User: The target is dihydrofolate reductase from Actinomycetes: MKVVAIAAVADNGVIGSGQEMLWHISADFRRFKAVTMGHTLVFGRRTFEQVGKLPGRRHIICTRDPHWSHEGVDVATSLCQAVEMAREAGEEICFVAGGGQIYADAFELCDELDITEVHQSPNGAVRFPAIDPAVWVEVRREPRDGFDFVGYRRRA

The starting binder is a nanobody: QVQLVESGGGLVQAGGSLRLSCAASGSIRNILIMGWYRQAPGKERELVAAILRLGGSTYYADSVKGRFTISRDNAKNTVYLQMNSLKPEDTAVYYCAALKYYEGDPYWGQGTQVTVSS

This is the structural model for those sequences.
């Protein structure tokens, strides 16, 4: 099973903001849908409450609240448990889709990164983990107006 | 599963003002952004202004900065575009748009005509 972090990340590392990129968000969301369709999505509870259920994908929601539930999603108490649940179900790909704490918890478990690199530096407190070029090799780049779609693989 | 109903368009003289409204209904909880696009005859649809569902962060096209103001009434699920100091080049069909997280394609209203006479 391949574990993939999928995120939109600004030049200064900020995540979770689309204000400065409103005209580009549809292209990012369209690609997100195409890439993740038929696979598992792992969200933190807070991000899931904003995003909701996405058609055609399995949802595993990370929360420390043992009483939280939602119709049609699986619940894990940690990122590690969420990844194991996907592996035990025989998933080919497990996408880690945020938020910021979920990316931080997952980063060492990821085999690949699927990053939309946004060429802005917005204000924000939530940041994606540093993509160290000693650890991560860029294997794909698709330039667009104001952002790039970029693939990274962990170095052997 | 999202319906957008625009109102407030019409004919106005240059220098005048109009206020557009867009009421959203249906499956609206997961809307990230609402905004206004416009399309003049023979031109492509362009983003005019947008606002996040939460907070109040806004975007304006350079051509409308200082003249247009977008706002949101969350209790009514309604977005407003206050258009001041209107110019003939603002003449277009104005479309309300809503984008849900990760859905790719916006939901569109039917459009409302704004005509600015010189």
């Amino acid at each position: 099973m391949k574990v993939v972090a999928i995120a939109a990340v600004a030049d200064n590392g900020v995540i979770g903001s689309g204000q400065e990129m409103l005209w580009h968000i549809s292209a990012d969301f369209r690609r997100f849908k195409a890439v993740t369709m038929g696979h598992t999505l792992v969200f933190g509870r807070r991000t899931f409450e904003q995003v909701g259920k996405l058609p055609g994908r399995r949802h595993i929601i990370c929360t420390r609240d043992p009483h939280w539930s939602h119709e049609g999603v699986d619940v894990a108490t940690s990122l590690c448990q969420a990844v194991e649940m996907a592996r035990e179900a025989g998933e080919e790909i497990c996408f880690v889709a945020g938020g910021g704490q979920i990316y931080a918890d997952a980063f060492e478990l990821c085999d690949e990164l699927d990053i939309t690199e946004v060429h802005q530096s917005p204000n924000g407190a939530v940041r994606f983990p540093a993509i160290d070029p000693a650890v991560w090799v860029e294997v794909r780049r698709e330039p667009r107006d104001g952002f790039d779609f970029v693939g990274y693989r962990r170095r052997a | 599963q999202v319906q957008l109903v625009e109102s407030g368009g019409g004919l106005v003289q240059a220098g005048g003002s109009l206020r557009l409204s867009c009421a959203a209904s249906g499956s609206i909880r997961n809307i990230l952004i609402m905004g206004w696009y416009r399309q003049a005859p023979g031109k492509e649809r362009e983003l005019v202004a947008a606002i996040l569902r939460l907070g109040g962060s806004t975007y304006y096209a350079d051509s409308v900065k200082g003249r247009f103001t977008i706002s949101r009434d969350n209790a009514k699920n309604t977005v407003y575009l206050q258009m001041n100091s209107l110019k003939p080049e603002d003449t277009a069909v104005y479309y309300c748009a809503a984008l849900k997280y990760y859905e790719g394609d916006p939901y569109w209203g039917q459009g409302t005509q704004v005509t600015v006479s010189s």

Where does it sit?

Expert: It covers a site built from target helix residues, including L22, W23, I25, S26, F29, R30, F32, Q50 and V51, along with F43 on a strand and L54 in a loop. All structures and binding effects here are computed, not measured, and may be mistaken. Numbering runs sequentially along each chain, without an antibody scheme.

User: In the binder, L32 of CDR1 rests on target F29, while G55 of CDR2 has no lasting contact. What does L32Y+G55S do?

Expert: The pair is predicted to improve binding, and this variant becomes the parent. Y32 keeps F29, reaches target I25 and hydrogen-bonds to the backbone of target G18. Binder Y37 also gains a hydrogen bond to the target L22 backbone. S55 makes no steady contact, so the tyrosine is the likelier contributor, though the replacements are not separated.

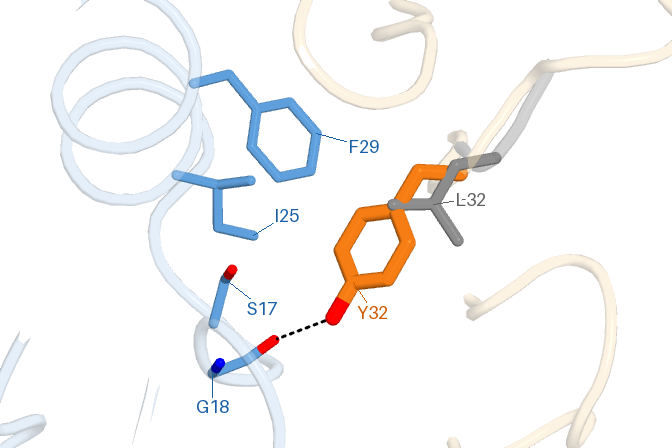
L32Y near target S17, G18, I25 and F29, with the old side chain gray, the new one orange and target residues blue. The close-ups each come from a single predicted structure, whose polar contacts are dashed; the text goes by what most predictions agree on, which may be fewer bonds.

User: Binder L52, in CDR2, lies against target Q19. What about L52T?

Expert: It is predicted to be neutral, so the parent stays. The shorter threonine loses Q19, and contacts around target L22 reshuffle: binder I33 gains one, while P106 and W108 lose theirs and Y37 loses its hydrogen bond. The Q19 contact seems dispensable.

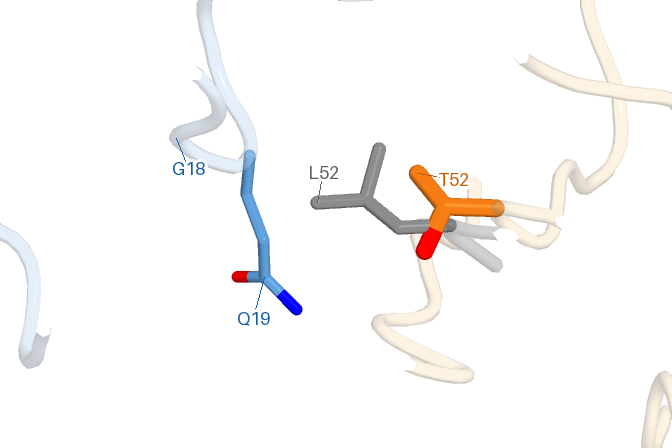
L52T beside target G18 and Q19.

User: Also in CDR2, binder L54 touches target Q50, and Y59 touches target E20. How does L54D+Y59F fare?

Expert: Computed binding goes up, and both replacements pass into the new parent. D54 hydrogen-bonds to Q50, F59 still meets E20, and binder Y32 now hydrogen-bonds to target S17. Aspartate may suit a polar neighbor better than leucine does, but either replacement could be responsible.

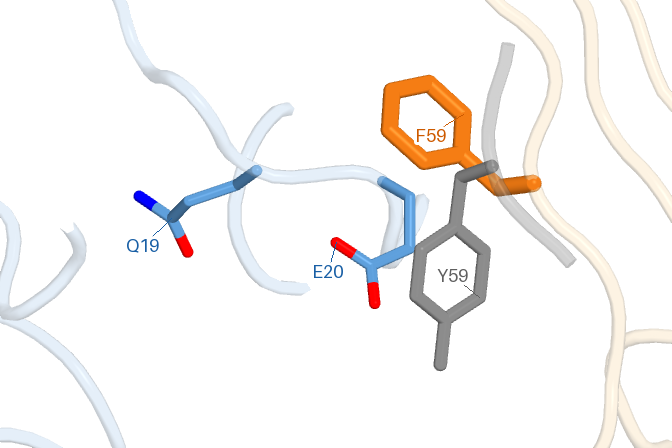
Y59F beside target Q19 and E20.

User: Binder Y32 contacts target S17, I25 and F29. Y102, in CDR3, nestles among target F29, F32, F43, V51 and L54. What happens with Y32W+Y102Q?

Expert: This variant is expected to be a much weaker binder and is set aside. It has no reliable placement on the target, so its contacts are unknown. Glutamine probably fills that hydrophobic pocket poorly, and tryptophan may crowd position 32.

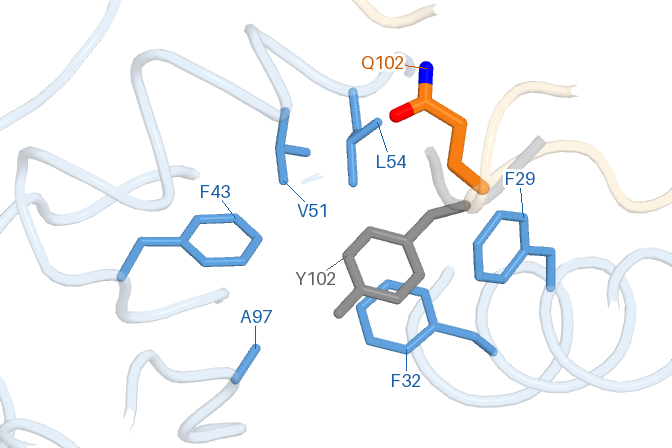
Y102Q laid onto the parent's pose, among target F29, F32, F43, V51, L54 and A97.

User: Binder A50, in CDR2, only grazes target E20. What about A50N+Y102F, which keeps a ring in Y102's pocket?

Expert: Computed binding falls sharply, and the parent is kept. F102 touches the same pocket residues, and N50 just brushes target Q19 and E20. However, binder Y32 loses its bond to S17, and F59 leaves E20. The larger asparagine may disturb that edge, or the hydroxyl of Y102 may matter in a way the contacts do not show.

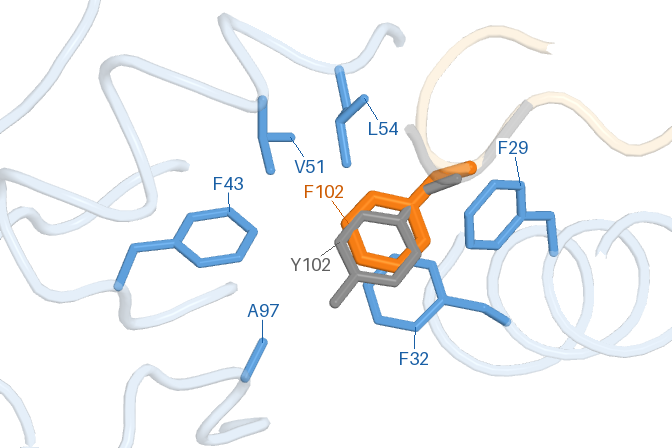
Y102F among target F29, F32, F43, V51, L54 and A97.

User: In CDR3, L99 lies against target L22, I25, S26 and F29, and the G104 backbone hydrogen-bonds to target S26 and R30. What does L99F+G104K give?

Expert: The combination is predicted to be strongly deleterious and is dropped. No dependable pose emerges. Phenylalanine may be too bulky against the helix, while lysine adds a long, positive side chain near R30, where glycine lets the backbone come close. Either could upset the fit.

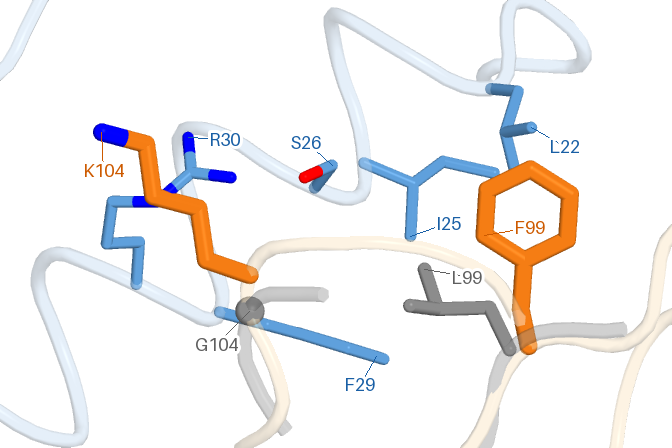
L99F+G104K laid onto the parent's pose, near target L22, I25, S26, F29 and R30.

User: Suppose the tyrosines on target F29 are replaced through Y32Q+Y102R?

Expert: That is predicted to impair binding severely, so neither replacement is kept. The binder's position is too uncertain to assign contacts. Both rings are gone from F29, and arginine would bring a charge into a largely nonpolar pocket, which is probably costly.

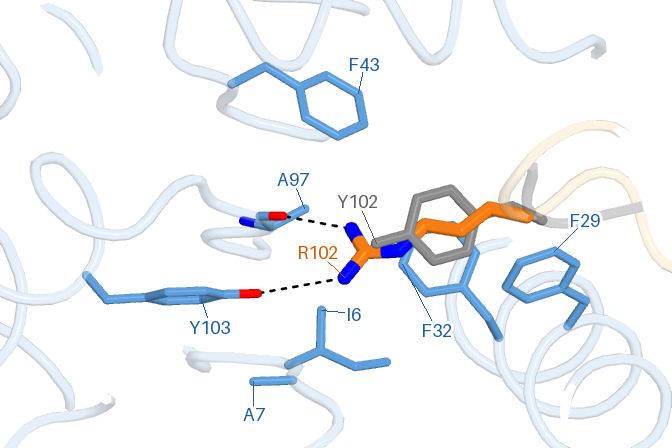
Y102R with target I6, A7, F29, F32, F43, A97 and Y103.

User: And Y102W alone, in that same pocket?

Expert: Computed binding drops steeply, leaving the parent in place. W102 retains target F29, F32, V51 and L54 but misses F43. Binder Y37 loses its bond to the target L22 backbone, although binder R29 gains one to the target E49 backbone. This single replacement suggests that being aromatic is not enough: the broader ring probably cannot seat as tyrosine does.

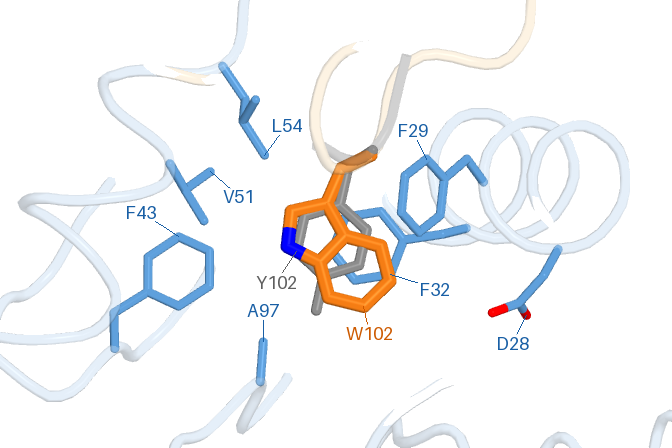
Y102W with target D28, F29, F32, F43, V51, L54 and A97.

User: Binder N30, in CDR1, rests on target V51 and hydrogen-bonds to its backbone, while F59 touches target E20. How about N30E+F59Y?

Expert: A weaker binder is expected, and the parent stands. E30 merely skims target Q50, V51 and G52. The restored Y59 keeps E20, but binder Y32 loses its bond to S17. Glutamate cannot donate a hydrogen bond as asparagine can, which may explain part of the loss.

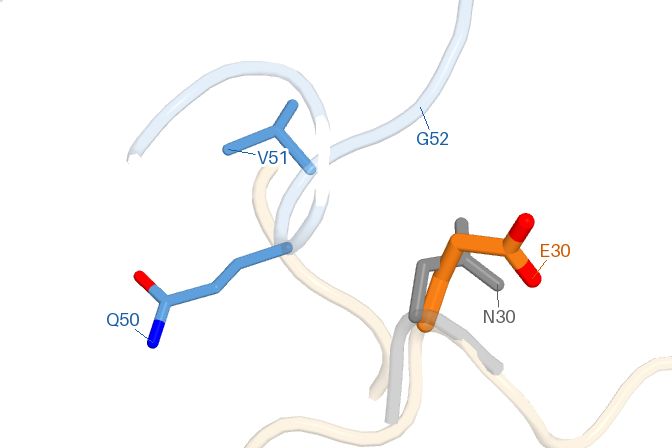
N30E near target Q50, V51 and G52.

User: What does N30D do by itself to that V51 contact?

Expert: It is predicted to be deleterious and is not carried forward. D30 loses the backbone hydrogen bond and makes only glancing contact with target Q50 and V51. Aspartate is nearly the same shape as asparagine, so the likely cause is chemical: a negative charge replaces a neutral amide that can donate to a backbone carbonyl.

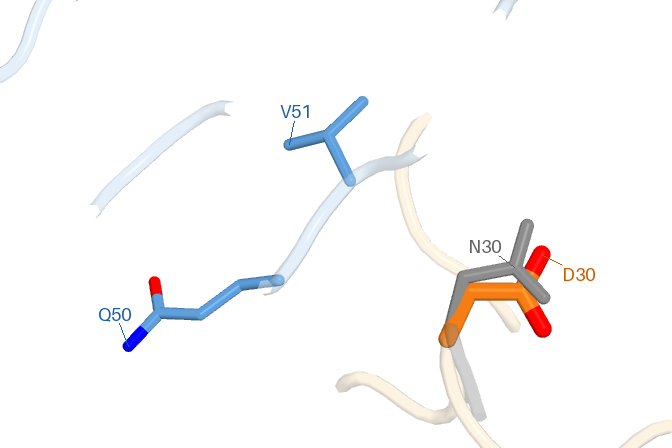
N30D near target Q50 and V51.

User: Binder I33, also in CDR1, touches target I25. What about N30M+I33F, which replaces it along with the asparagine on V51?

Expert: Computed binding goes down, so the parent is unchanged. M30 lies on target V51 and G52 without the hydrogen bond. F33 touches target L22 and I25, and binder F59 gains Q19 and L22. Meanwhile, binder Y37 loses its hold on L22, and Y32 its bond to S17. The added nonpolar contact apparently does not repay these losses.

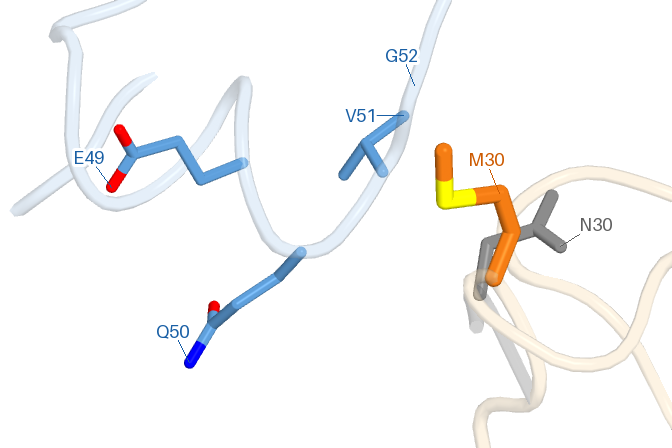
N30M near target E49, Q50, V51 and G52.

User: Binder Y32 bonds to target S17 and covers I25 and F29. What is the effect of Y32H?

Expert: Histidine is predicted to impair binding, so tyrosine stays. H32 keeps only F29. The smaller, more polar ring seems unable to span this patch, which supports a contribution from the tyrosine itself.

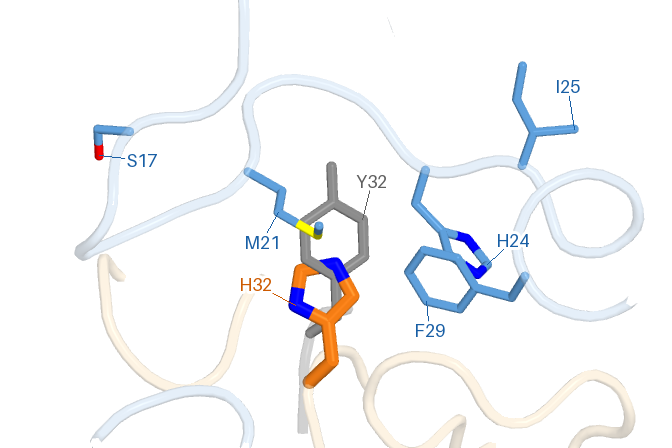
Y32H with target S17, M21, H24, I25 and F29.

User: Next to Y102 in its pocket, binder E103 makes only marginal contact with target F29. How does Y102D+E103R turn out?

Expert: It is expected to be a far weaker binder and is discarded. The nanobody adopts a different pose, with D102 against target H24, and R103 touching target F32 and hydrogen-bonding to the target A97 backbone. Aspartate probably cannot anchor the loop in the hydrophobic pocket, though the arginine may also drive the move.

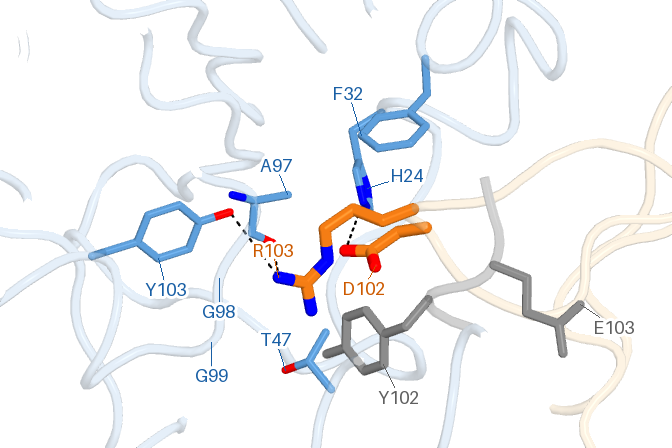
Y102D+E103R, with the old binder laid onto the new pose, near target H24, F32, T47, A97, G98, G99 and Y103.

User: Binder Y101, in CDR3, leans on target Q50 and V51, and A50 sits at the fringe of target E20. What about A50N+Y101N?

Expert: A large fall in binding is predicted, with no trustworthy pose, and the parent remains. Asparagine at 101 offers much less surface to cover V51. However, both variants containing A50N fare very poorly, so the loss cannot be pinned on Y101N.

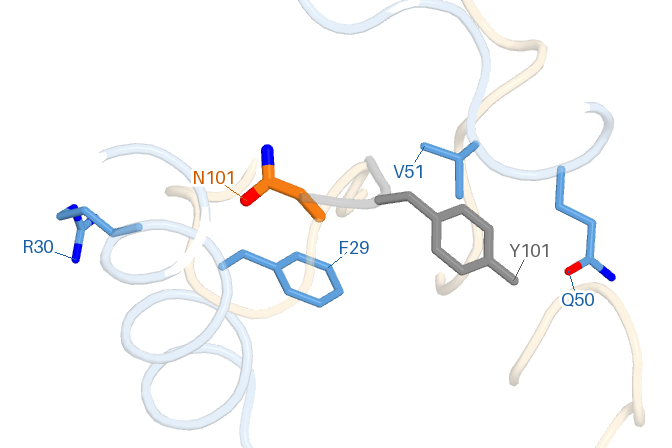
Y101N laid onto the parent's pose, near target F29, R30, Q50 and V51.

User: Binder D54 hydrogen-bonds to target Q50. What does D54A do?

Expert: Computed binding is essentially unchanged, and D54 is retained. Alanine hardly reaches Q50, so that hydrogen bond appears to be worth little. The earlier predicted gain from L54D+Y59F may owe more to removing the leucine or introducing F59.

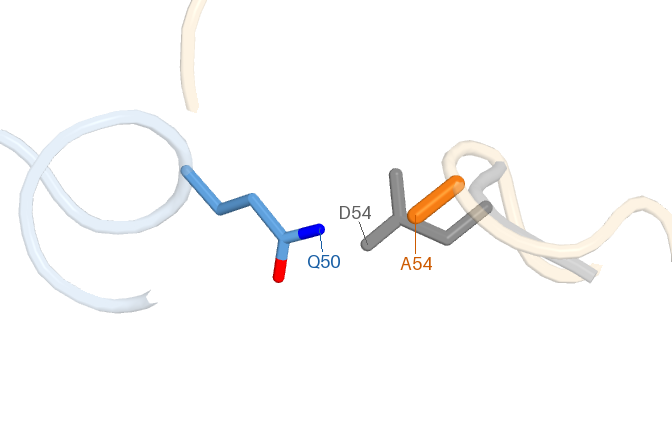
D54A beside target Q50.

User: Binder P106, in CDR3, touches target L22. How does P106I fare?

Expert: It is predicted to be beneficial, and this variant becomes the parent. I106 keeps L22 and also reaches target S26. The branched, nonpolar side chain probably covers more of the helix face, and removing proline may let the loop settle more easily.

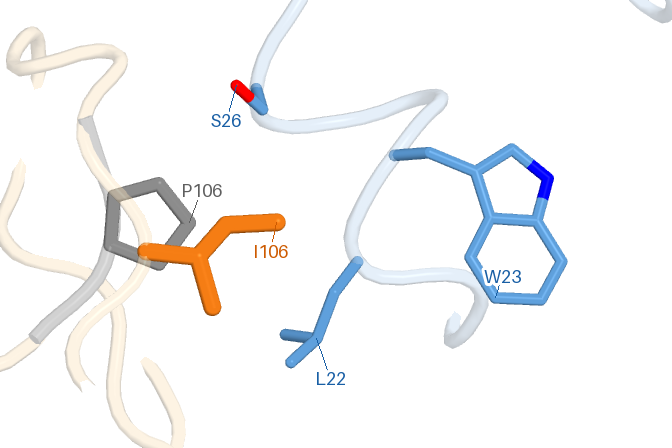
P106I beside target L22, W23 and S26.

User: In this parent, binder N30 rests on target V51, and L99 on target I25, S26 and F29. What about N30Y+L99R?

Expert: Computed binding goes down substantially, so the variant is rejected. The pose shifts, with Y30 lying on target V51 and G52. R99 hydrogen-bonds to S26 and keeps F29 but loses I25. Binder I33 also loses I25, and Y37 parts from target L22. A long, charged side chain probably fits this mostly nonpolar face badly, although Y30 may share the cost.

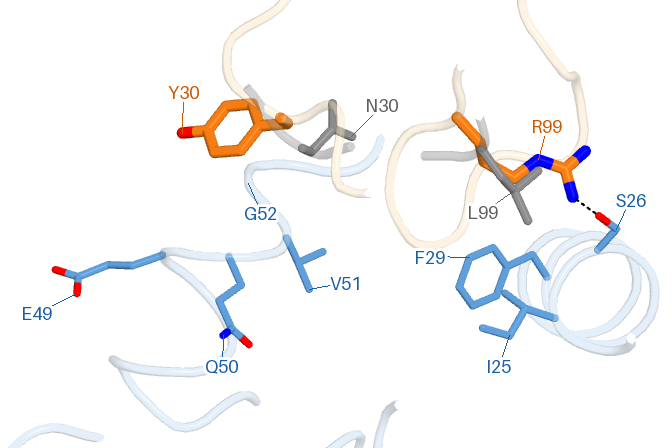
N30Y+L99R near target I25, S26, F29, E49, Q50, V51 and G52.

User: Which design comes out best overall?

Expert: The one carrying L32Y+L54D+G55S+Y59F+P106I. It is predicted to bind far better than the starting nanobody, with moderate confidence in the modelled interface.

Its sequence is: QVQLVESGGGLVQAGGSLRLSCAASGSIRNIYIMGWYRQAPGKERELVAAILRDSGSTFYADSVKGRFTISRDNAKNTVYLQMNSLKPEDTAVYYCAALKYYEGDIYWGQGTQVTVSS

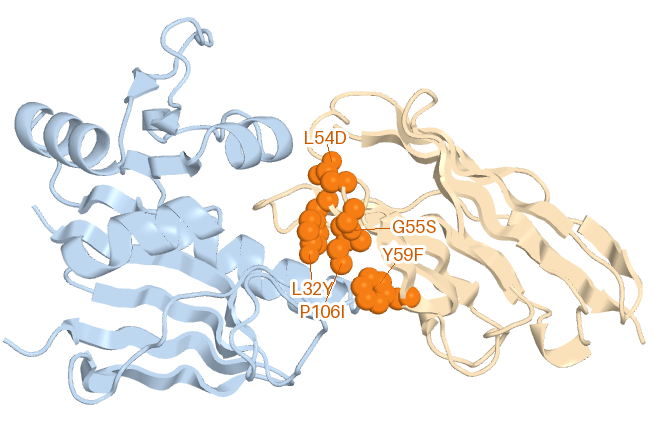
The whole final complex, with the target pale blue, the binder pale orange and side chains that differ from the start as orange spheres.

User: What does this target want from a binder?

Expert: The predictions favor tyrosine at binder position 102, filling the pocket of target F29, F32, F43, V51 and L54. Every variant that changes it fares much worse, though only tryptophan is tested alone. Along the neighboring helix, they favor tyrosine at 32 over target I25 and F29, and isoleucine at 106 against target L22 and S26. Beside target V51, neutral asparagine at 30 is preferred to aspartate.

The best design also keeps binder L99 on the helix, Y101 on target Q50 and V51, and Y37 on target L22 and W23. The backbone of binder G104 bonds to target S26 and R30, and binder D105 forms a salt bridge with R30. None of these is tested on its own. Binder positions 52 and 54 appear more tolerant.

The predictions argue against a bulkier ring at 102, a smaller ring at 32 and an acid at 30. Less directly, they discourage charge in the pocket and larger side chains at 50, 99 and 104. Overall, they favor a close fit to the pocket and helix face over simply adding contacts.